# Mutating a nanobody at its interface with a YjgF-like protein

The target is a YjgF-like protein, with the sequence: MSVASTHPSLSIVSTPNAPGAIGPYSQAIKVGDLLFCSGCLPVDPSTGAIPDDVAAQTKQALKNLRAVVEAGGSELGKVAKTTVFLKNMNDFLTVNKYYEDAFGDHKPARSAVEVARLPKDVLVEIECIASLK

The binder is a nanobody (VHH), whose starting sequence is: EVQLVESGGGLVQPGGSLRLSCTASGMISNTNIMGWYRQAPGNQRELAATISSGGTINYADSVKGRFTISRDKNTVYLQMNSLKPEDTAVYYCHLKLIDIYGPDPNYWGQGTQVTVSS

The predicted pose of the binder on its target:
Amino acid sequence: MSVASTHPSLSIVSTPNAPGAIGPYSQAIKVGDLLFCSGCLPVDPSTGAIPDDVAAQTKQALKNLRAVVEAGGSELGKVAKTTVFLKNMNDFLTVNKYYEDAFGDHKPARSAVEVARLPKDVLVEIECIASLK
Amino acid sequence: EVQLVESGGGLVQPGGSLRLSCTASGMISNTNIMGWYRQAPGNQRELAATISSGGTINYADSVKGRFTISRDKNTVYLQMNSLKPEDTAVYYCHLKLIDIYGPDPNYWGQGTQVTVSS
């Protein structure tokens, strides 16, 4: 037996300004005062291209994250928690530089982990939970 | 299932115009790229023009200034002006869905013949 539909306590977020949700997932979900964002890969939504290096990938992933967060009615300054997935922890300082550029003086709670493999063989993926208040 | 239905091809004299259209139906995510590729006999299929759901347009150099791509949601149009014999090809509508995690599915129309000949 399968779930028939999304419960009315949840709202689905969709935007053409970030990679879409073709499979069994959403770009983001709202519940109560919180926005839950899927991990953003460094895919350019207008071309499907993935930049070659981790610096350019981090910029694109953060651009996509911003687009999803804004489509959900929030902003990066309201991000409470991020999770940063790295293919190689040696990229941490480079990723950290562009992460800081995106969040400015705001410092979300964060986990950063090295993983065996990321979707589309990317070097970085970033997910978040943001406040809707 | 995703389906692409093309129309607008035909025979035209050099210097003439044609307008192609293609409608995509089925489950189509908000983030996608639609466009036109063309294939002349004996050649590889090549890009003519693309337009993303966000409005980003790209043209092959060989058609810049003569072709105009536009879209209305899931329908894409290609206005082809100042046609040359070199433009003779089968024109294929193309849809690429841009996914968060998985592969980016590609769908192709059946093709519509454009023939530019005196």

The site consists mainly of target loops. The binder's CDR3 lies along target P19–Q27 and reaches G39, L41, P119 and K120. CDR1 meets target S14–P19, and both CDR1 and CDR2 touch the loop around target S46. Residues are numbered sequentially along each chain, without an antibody numbering scheme.

All structures and binding outcomes here are computed, not measured. Each mutant is built on and compared with the current lead, initially the starting design. Mutations always refer to the binder.

## 1. S52W

S52W is a large predicted loss for binding. In CDR2, the small S52 rests against target S46. The mutant has no reliable modelled pose, so its contacts are unknown, but an indole ring may be too bulky here.

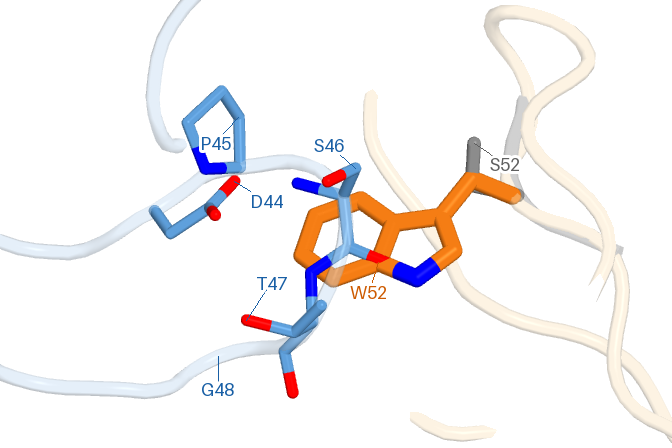
S52W overlaid on the earlier pose near target D44–G48, with the old side chain gray, the new one orange and target residues blue. The close-ups each come from a single predicted structure, whose polar contacts are dashed; the discussion ignores those that don't recur across predictions.

## 2. I98Y

With I98Y, predicted binding suffers badly. I98, in CDR3, lies against target P19 and G48 and makes a backbone-to-backbone hydrogen bond with G20. The mutant cannot be placed with confidence, perhaps because a rigid ring does not fit between these loops.

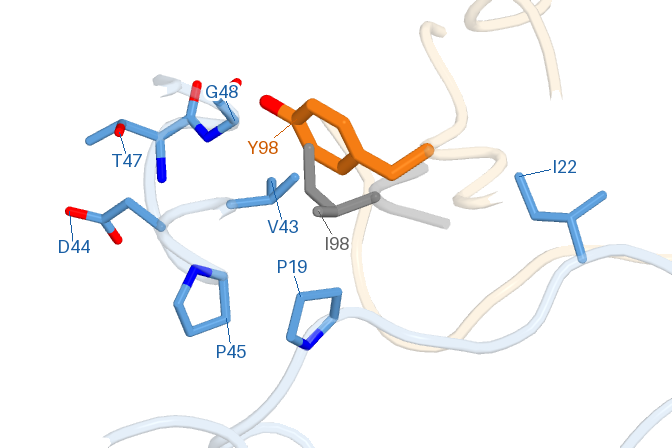
I98Y beside target P19, I22, P45 and G48.

## 3. I98F

The I98F variant is also predicted to bind much worse, and its pose is equally uncertain. Phenylalanine lacks tyrosine's hydroxyl, so the ring itself is the likelier obstacle between target P19 and G48.

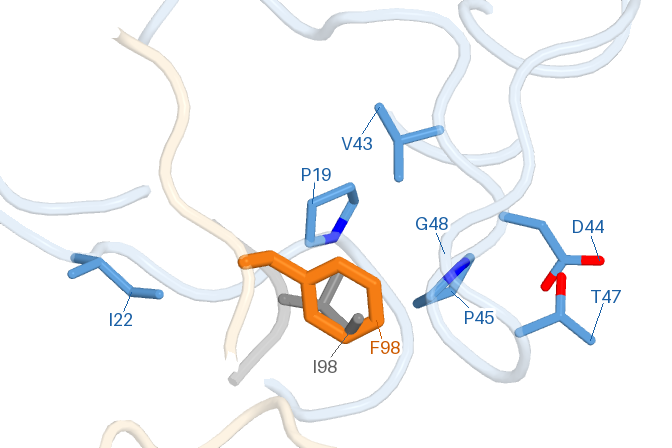
I98F beside target P19, I22, P45 and G48.

## 4. T31Y

With T31Y, the binder's modelled hold loosens sharply. T31, in CDR1, hydrogen-bonds to the backbone of target T15 and A18 and nestles among P16, P19 and P45. No dependable pose emerges; tyrosine probably carries its hydroxyl too far out to replace those bonds.

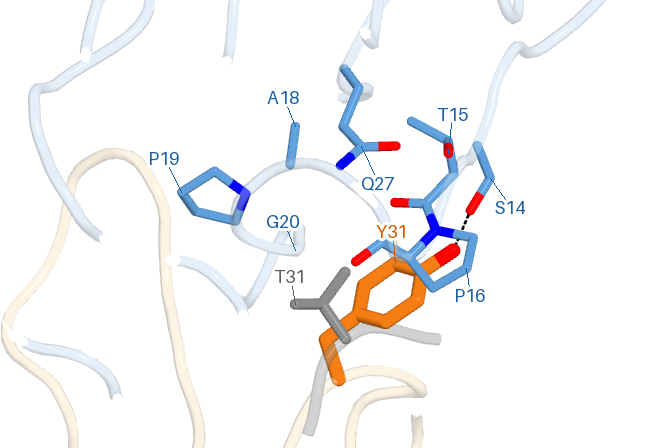
T31Y near target T15, P16, A18 and P19.

## 5. D104N

D104N is a large predicted gain for binding. In CDR3, the salt bridge from D104 to target K120 becomes a neutral hydrogen bond. Binder K96 gains a hydrogen bond to the backbone of target T47, while binder N30 loses its packing against target P16.

An exposed salt bridge can be worth little, and removing the charge may let CDR3 settle more favorably, although the contacts only partly explain so large an effect. This mutant becomes the current lead.

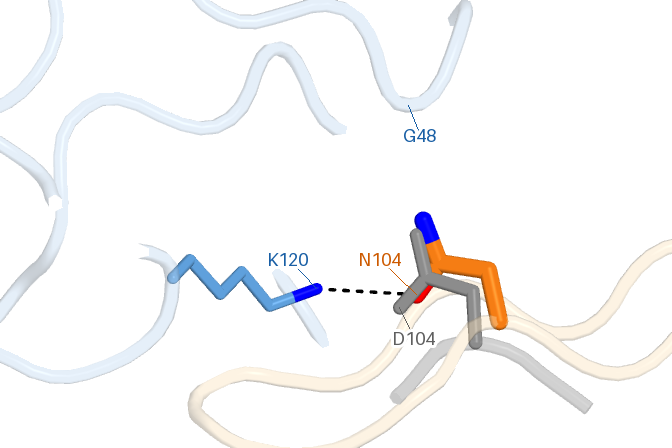
D104N with target G48 and K120.

## 6. S52W

When S52W is added to the D104N lead, predicted binding again suffers severely, with no trustworthy pose. The same result in both backgrounds suggests that there is little room beside target S46.

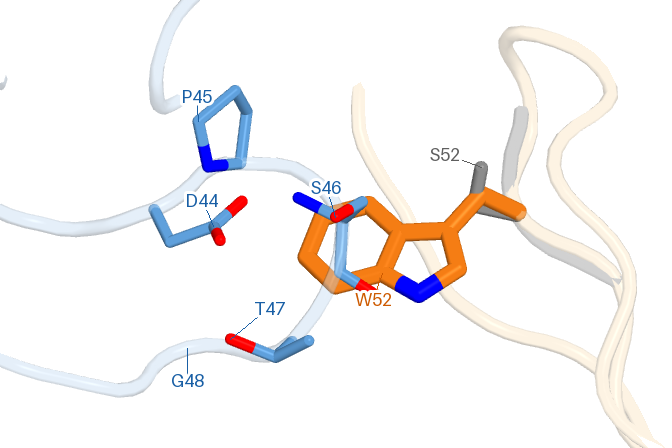
S52W overlaid on the earlier pose near target D44–G48.

## 7. T31M

The T31M variant is expected to bind far worse, and its placement is unresolved. Methionine is flexible but has no hydroxyl to offer the backbone of target T15 and A18. Together with T31Y, this points to a need for a short, polar side chain.

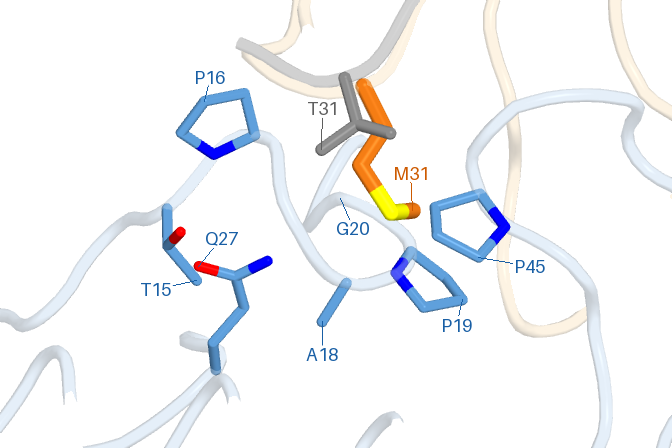
T31M overlaid on the earlier pose near target T15, A18 and P19.

## 8. L97V

With L97V, the predicted hold loosens greatly. This CDR3 position still touches target I22, as binder S29 now does too. However, binder I98, D99 and P105 lose their packing against target G48, Y25 and I22, respectively. The shorter, β-branched valine may shift the surrounding loop.

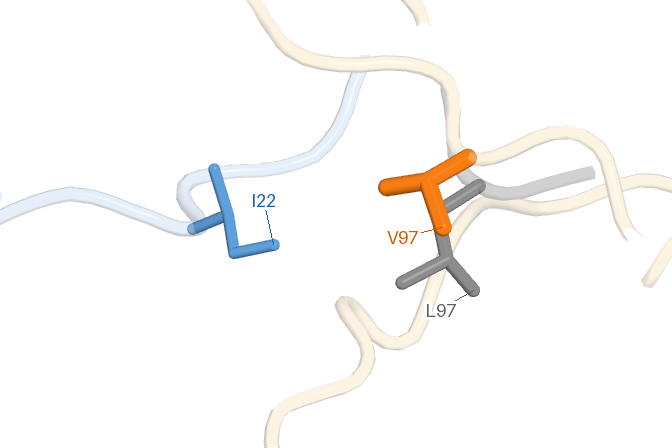
L97V beside target I22.

## 9. D99W

D99W is a heavy predicted loss. D99, in CDR3, packs against target I22 and Y25, hydrogen-bonding to the backbone of the first and the side chain of the second. The mutant yields no credible pose; tryptophan is much larger and cannot accept hydrogen bonds as a carboxylate does.

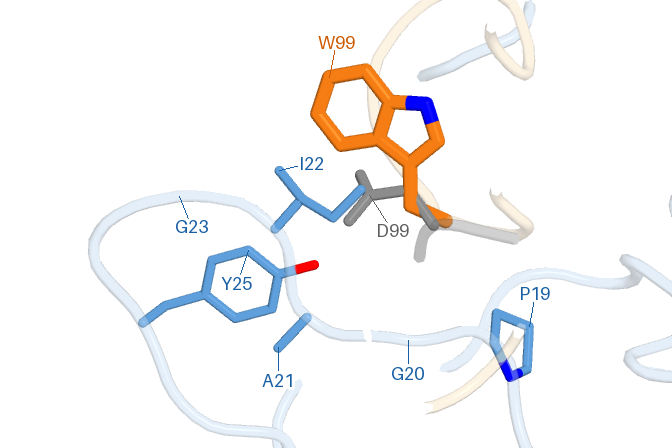
D99W near target I22, G23 and Y25.

## 10. K96D

Under K96D, computed binding suffers greatly, leaving no well-defined pose. In the current lead, K96 of CDR3 hydrogen-bonds to the backbone of target T47. Aspartate is shorter, oppositely charged and unable to donate that bond, and any of these differences could matter.

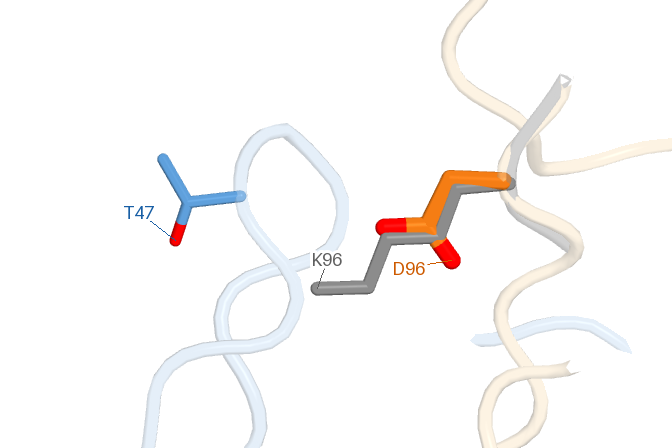
K96D overlaid on the earlier pose near target T47.

## 11. D99N

The D99N variant is predicted to bind much worse and cannot be docked reliably. Asparagine is nearly the size of aspartate, so bulk alone cannot account for this position's sensitivity. The bonds to target I22 and Y25 probably depend on the charged carboxylate.

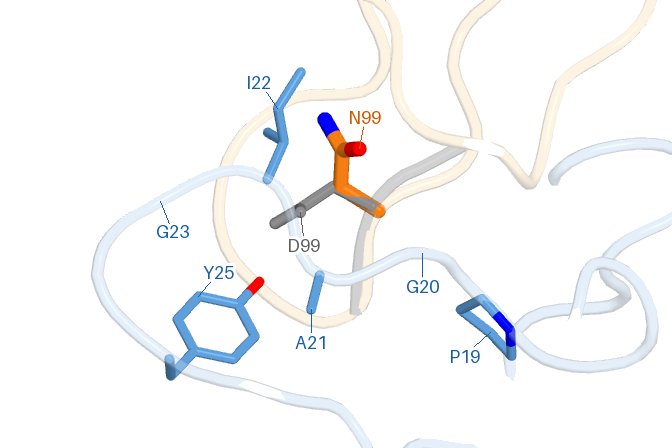
D99N near target I22, G23 and Y25.

## 12. Y101E

With Y101E, the modelled hold weakens drastically. Y101, in CDR3, lies against target Y25, L41 and P119 and hydrogen-bonds to the G39 backbone. Glutamate keeps only the Y25 and P119 contacts. The binder also loses its K96 bond to target T47, and the packing of D99 and I100 against target Y25 and A21. A charged group seems poorly suited to this largely hydrophobic recess.

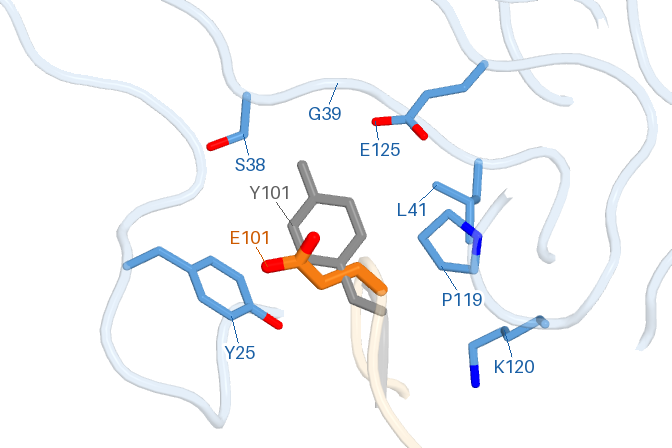
Y101E among target Y25, G39, L41 and P119.

## 13. L97I

L97I is a large predicted loss. Isoleucine still meets target I22, but binder I98, D99 and P105 give up the same contacts as with valine. Since leucine and isoleucine are isomers, branching next to the backbone is a likelier cause than size.

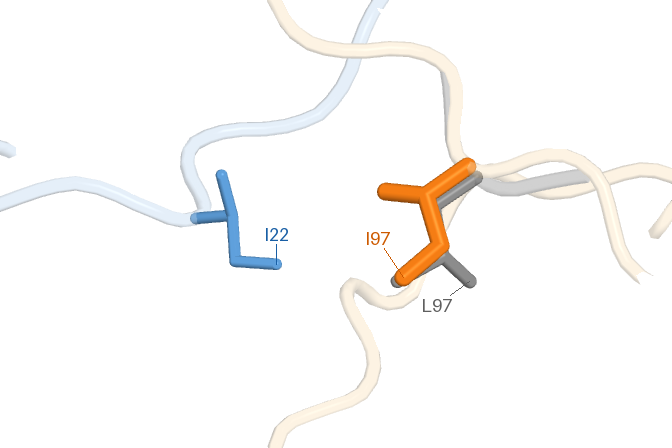
L97I beside target I22.

## 14. Y101H

With Y101H, predicted binding suffers, though less than with glutamate. Histidine retains the contacts with target G39, L41 and P119 and adds a hydrogen bond to E125, but leaves Y25. Binder K96, I98 and I100 also lose touch with target T47, G48 and P19, respectively. The smaller ring appears to replace tyrosine only in part.

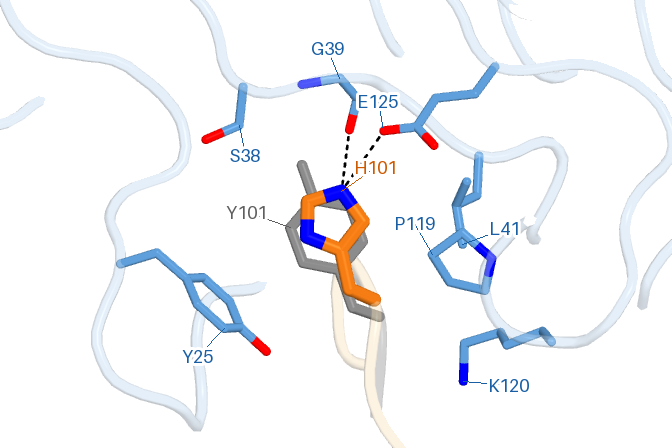
Y101H among target Y25, G39, L41, P119 and E125.

## 15. G102D

The G102D variant is expected to bind far worse. This CDR3 residue keeps its backbone hydrogen bond to target K120, but the new carboxylate forms no salt bridge. Binder D99 and I100 stop packing against target Y25 and A21, suggesting that the loop relies on glycine's conformational freedom.

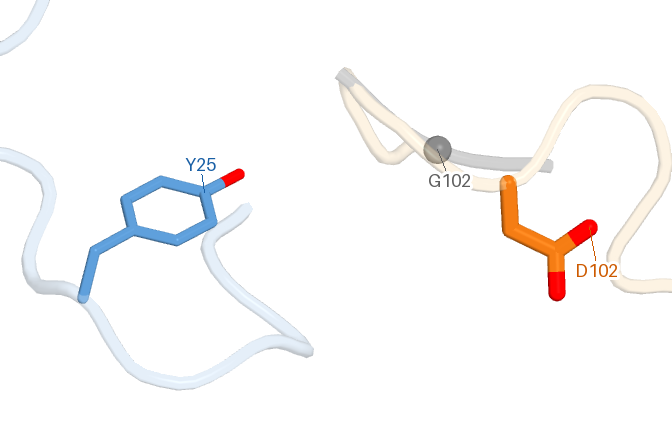
G102D near target Y25.

## 16. P103S

With P103S, the predicted hold loosens. P103, in CDR3, only grazes target I22, and serine merely brushes I22 and K120. Binder N104 gains a bond to the target G48 backbone, but Y101 loses target G39 and L41, and D99 no longer packs against target Y25. Proline may therefore serve by shaping the loop.

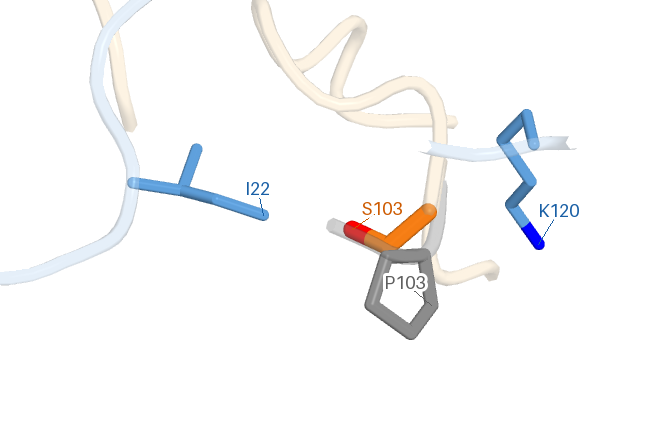
P103S near target I22 and K120.

## 17. D99K

D99K is a major predicted loss, with no convincing pose. Lysine reverses the charge and cannot accept hydrogen bonds from target I22 or Y25. As with tryptophan and asparagine, the missing carboxylate is a plausible cause.

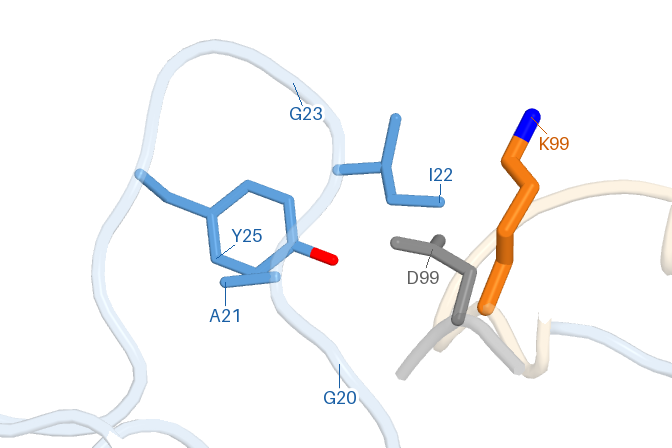
D99K near target I22, G23 and Y25.

## 18. I100L

With I100L, predicted binding improves. In CDR3, leucine preserves the backbone hydrogen bond with target G20 and the packing against G20, A21, Y25 and Q27. It gives up target P19, and binder N104 loses its bond to target K120. Leucine may fit with less strain, but the contacts do not explain the gain. This mutant becomes the current lead.

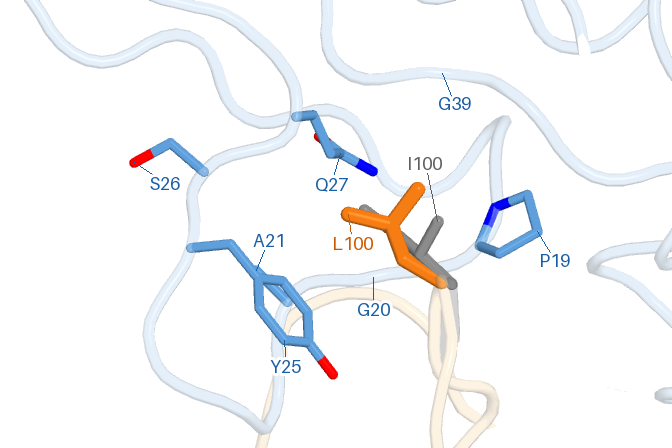
I100L among target P19, G20, A21, Y25 and Q27.

## What the predictions favor

The best design is D104N+I100L, predicted to bind far better than the starting nanobody, with a moderately confident modelled interface.

Its sequence is: EVQLVESGGGLVQPGGSLRLSCTASGMISNTNIMGWYRQAPGNQRELAATISSGGTINYADSVKGRFTISRDKNTVYLQMNSLKPEDTAVYYCHLKLIDLYGPNPNYWGQGTQVTVSS

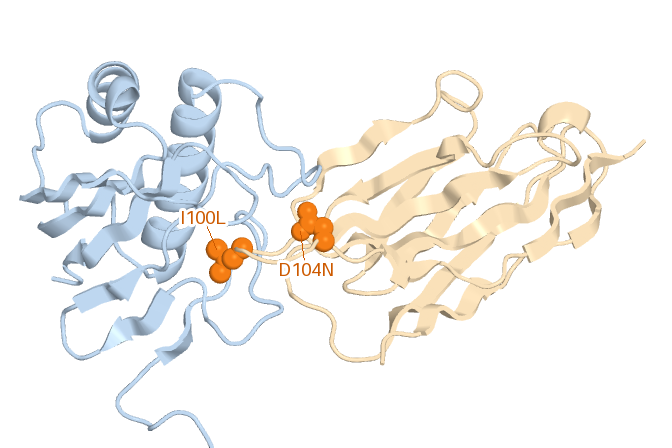
The final complex, with the target pale blue, the binder pale orange and the D104N and I100L side chains as orange spheres.

CDR3 carries most of the modelled interface. The predictions favor aliphatic binder residues of particular shapes: leucine at 97 against target I22, isoleucine at 98 between target P19 and G48, and leucine at 100 against target A21, Y25 and Q27. They also favor aspartate at 99 for target I22 and Y25, tyrosine at 101 in the recess by target L41 and P119, and lysine at 96 for the target T47 backbone.

Binder G102 and P103 are best retained, probably for loop shape, and neutral asparagine is preferred to aspartate at 104. Outside CDR3, the short hydroxyl side chains of binder T31 and S52 suit the target's loops.

The changes to avoid in the binder are bulk at 31 and 52, aromatic rings at 98, β-branching at 97, loss of the carboxylate at 99, and acidic residues at 96, 101 or 102. Overall, the predictions favor a close fit to this target's loops over larger side chains or added charge.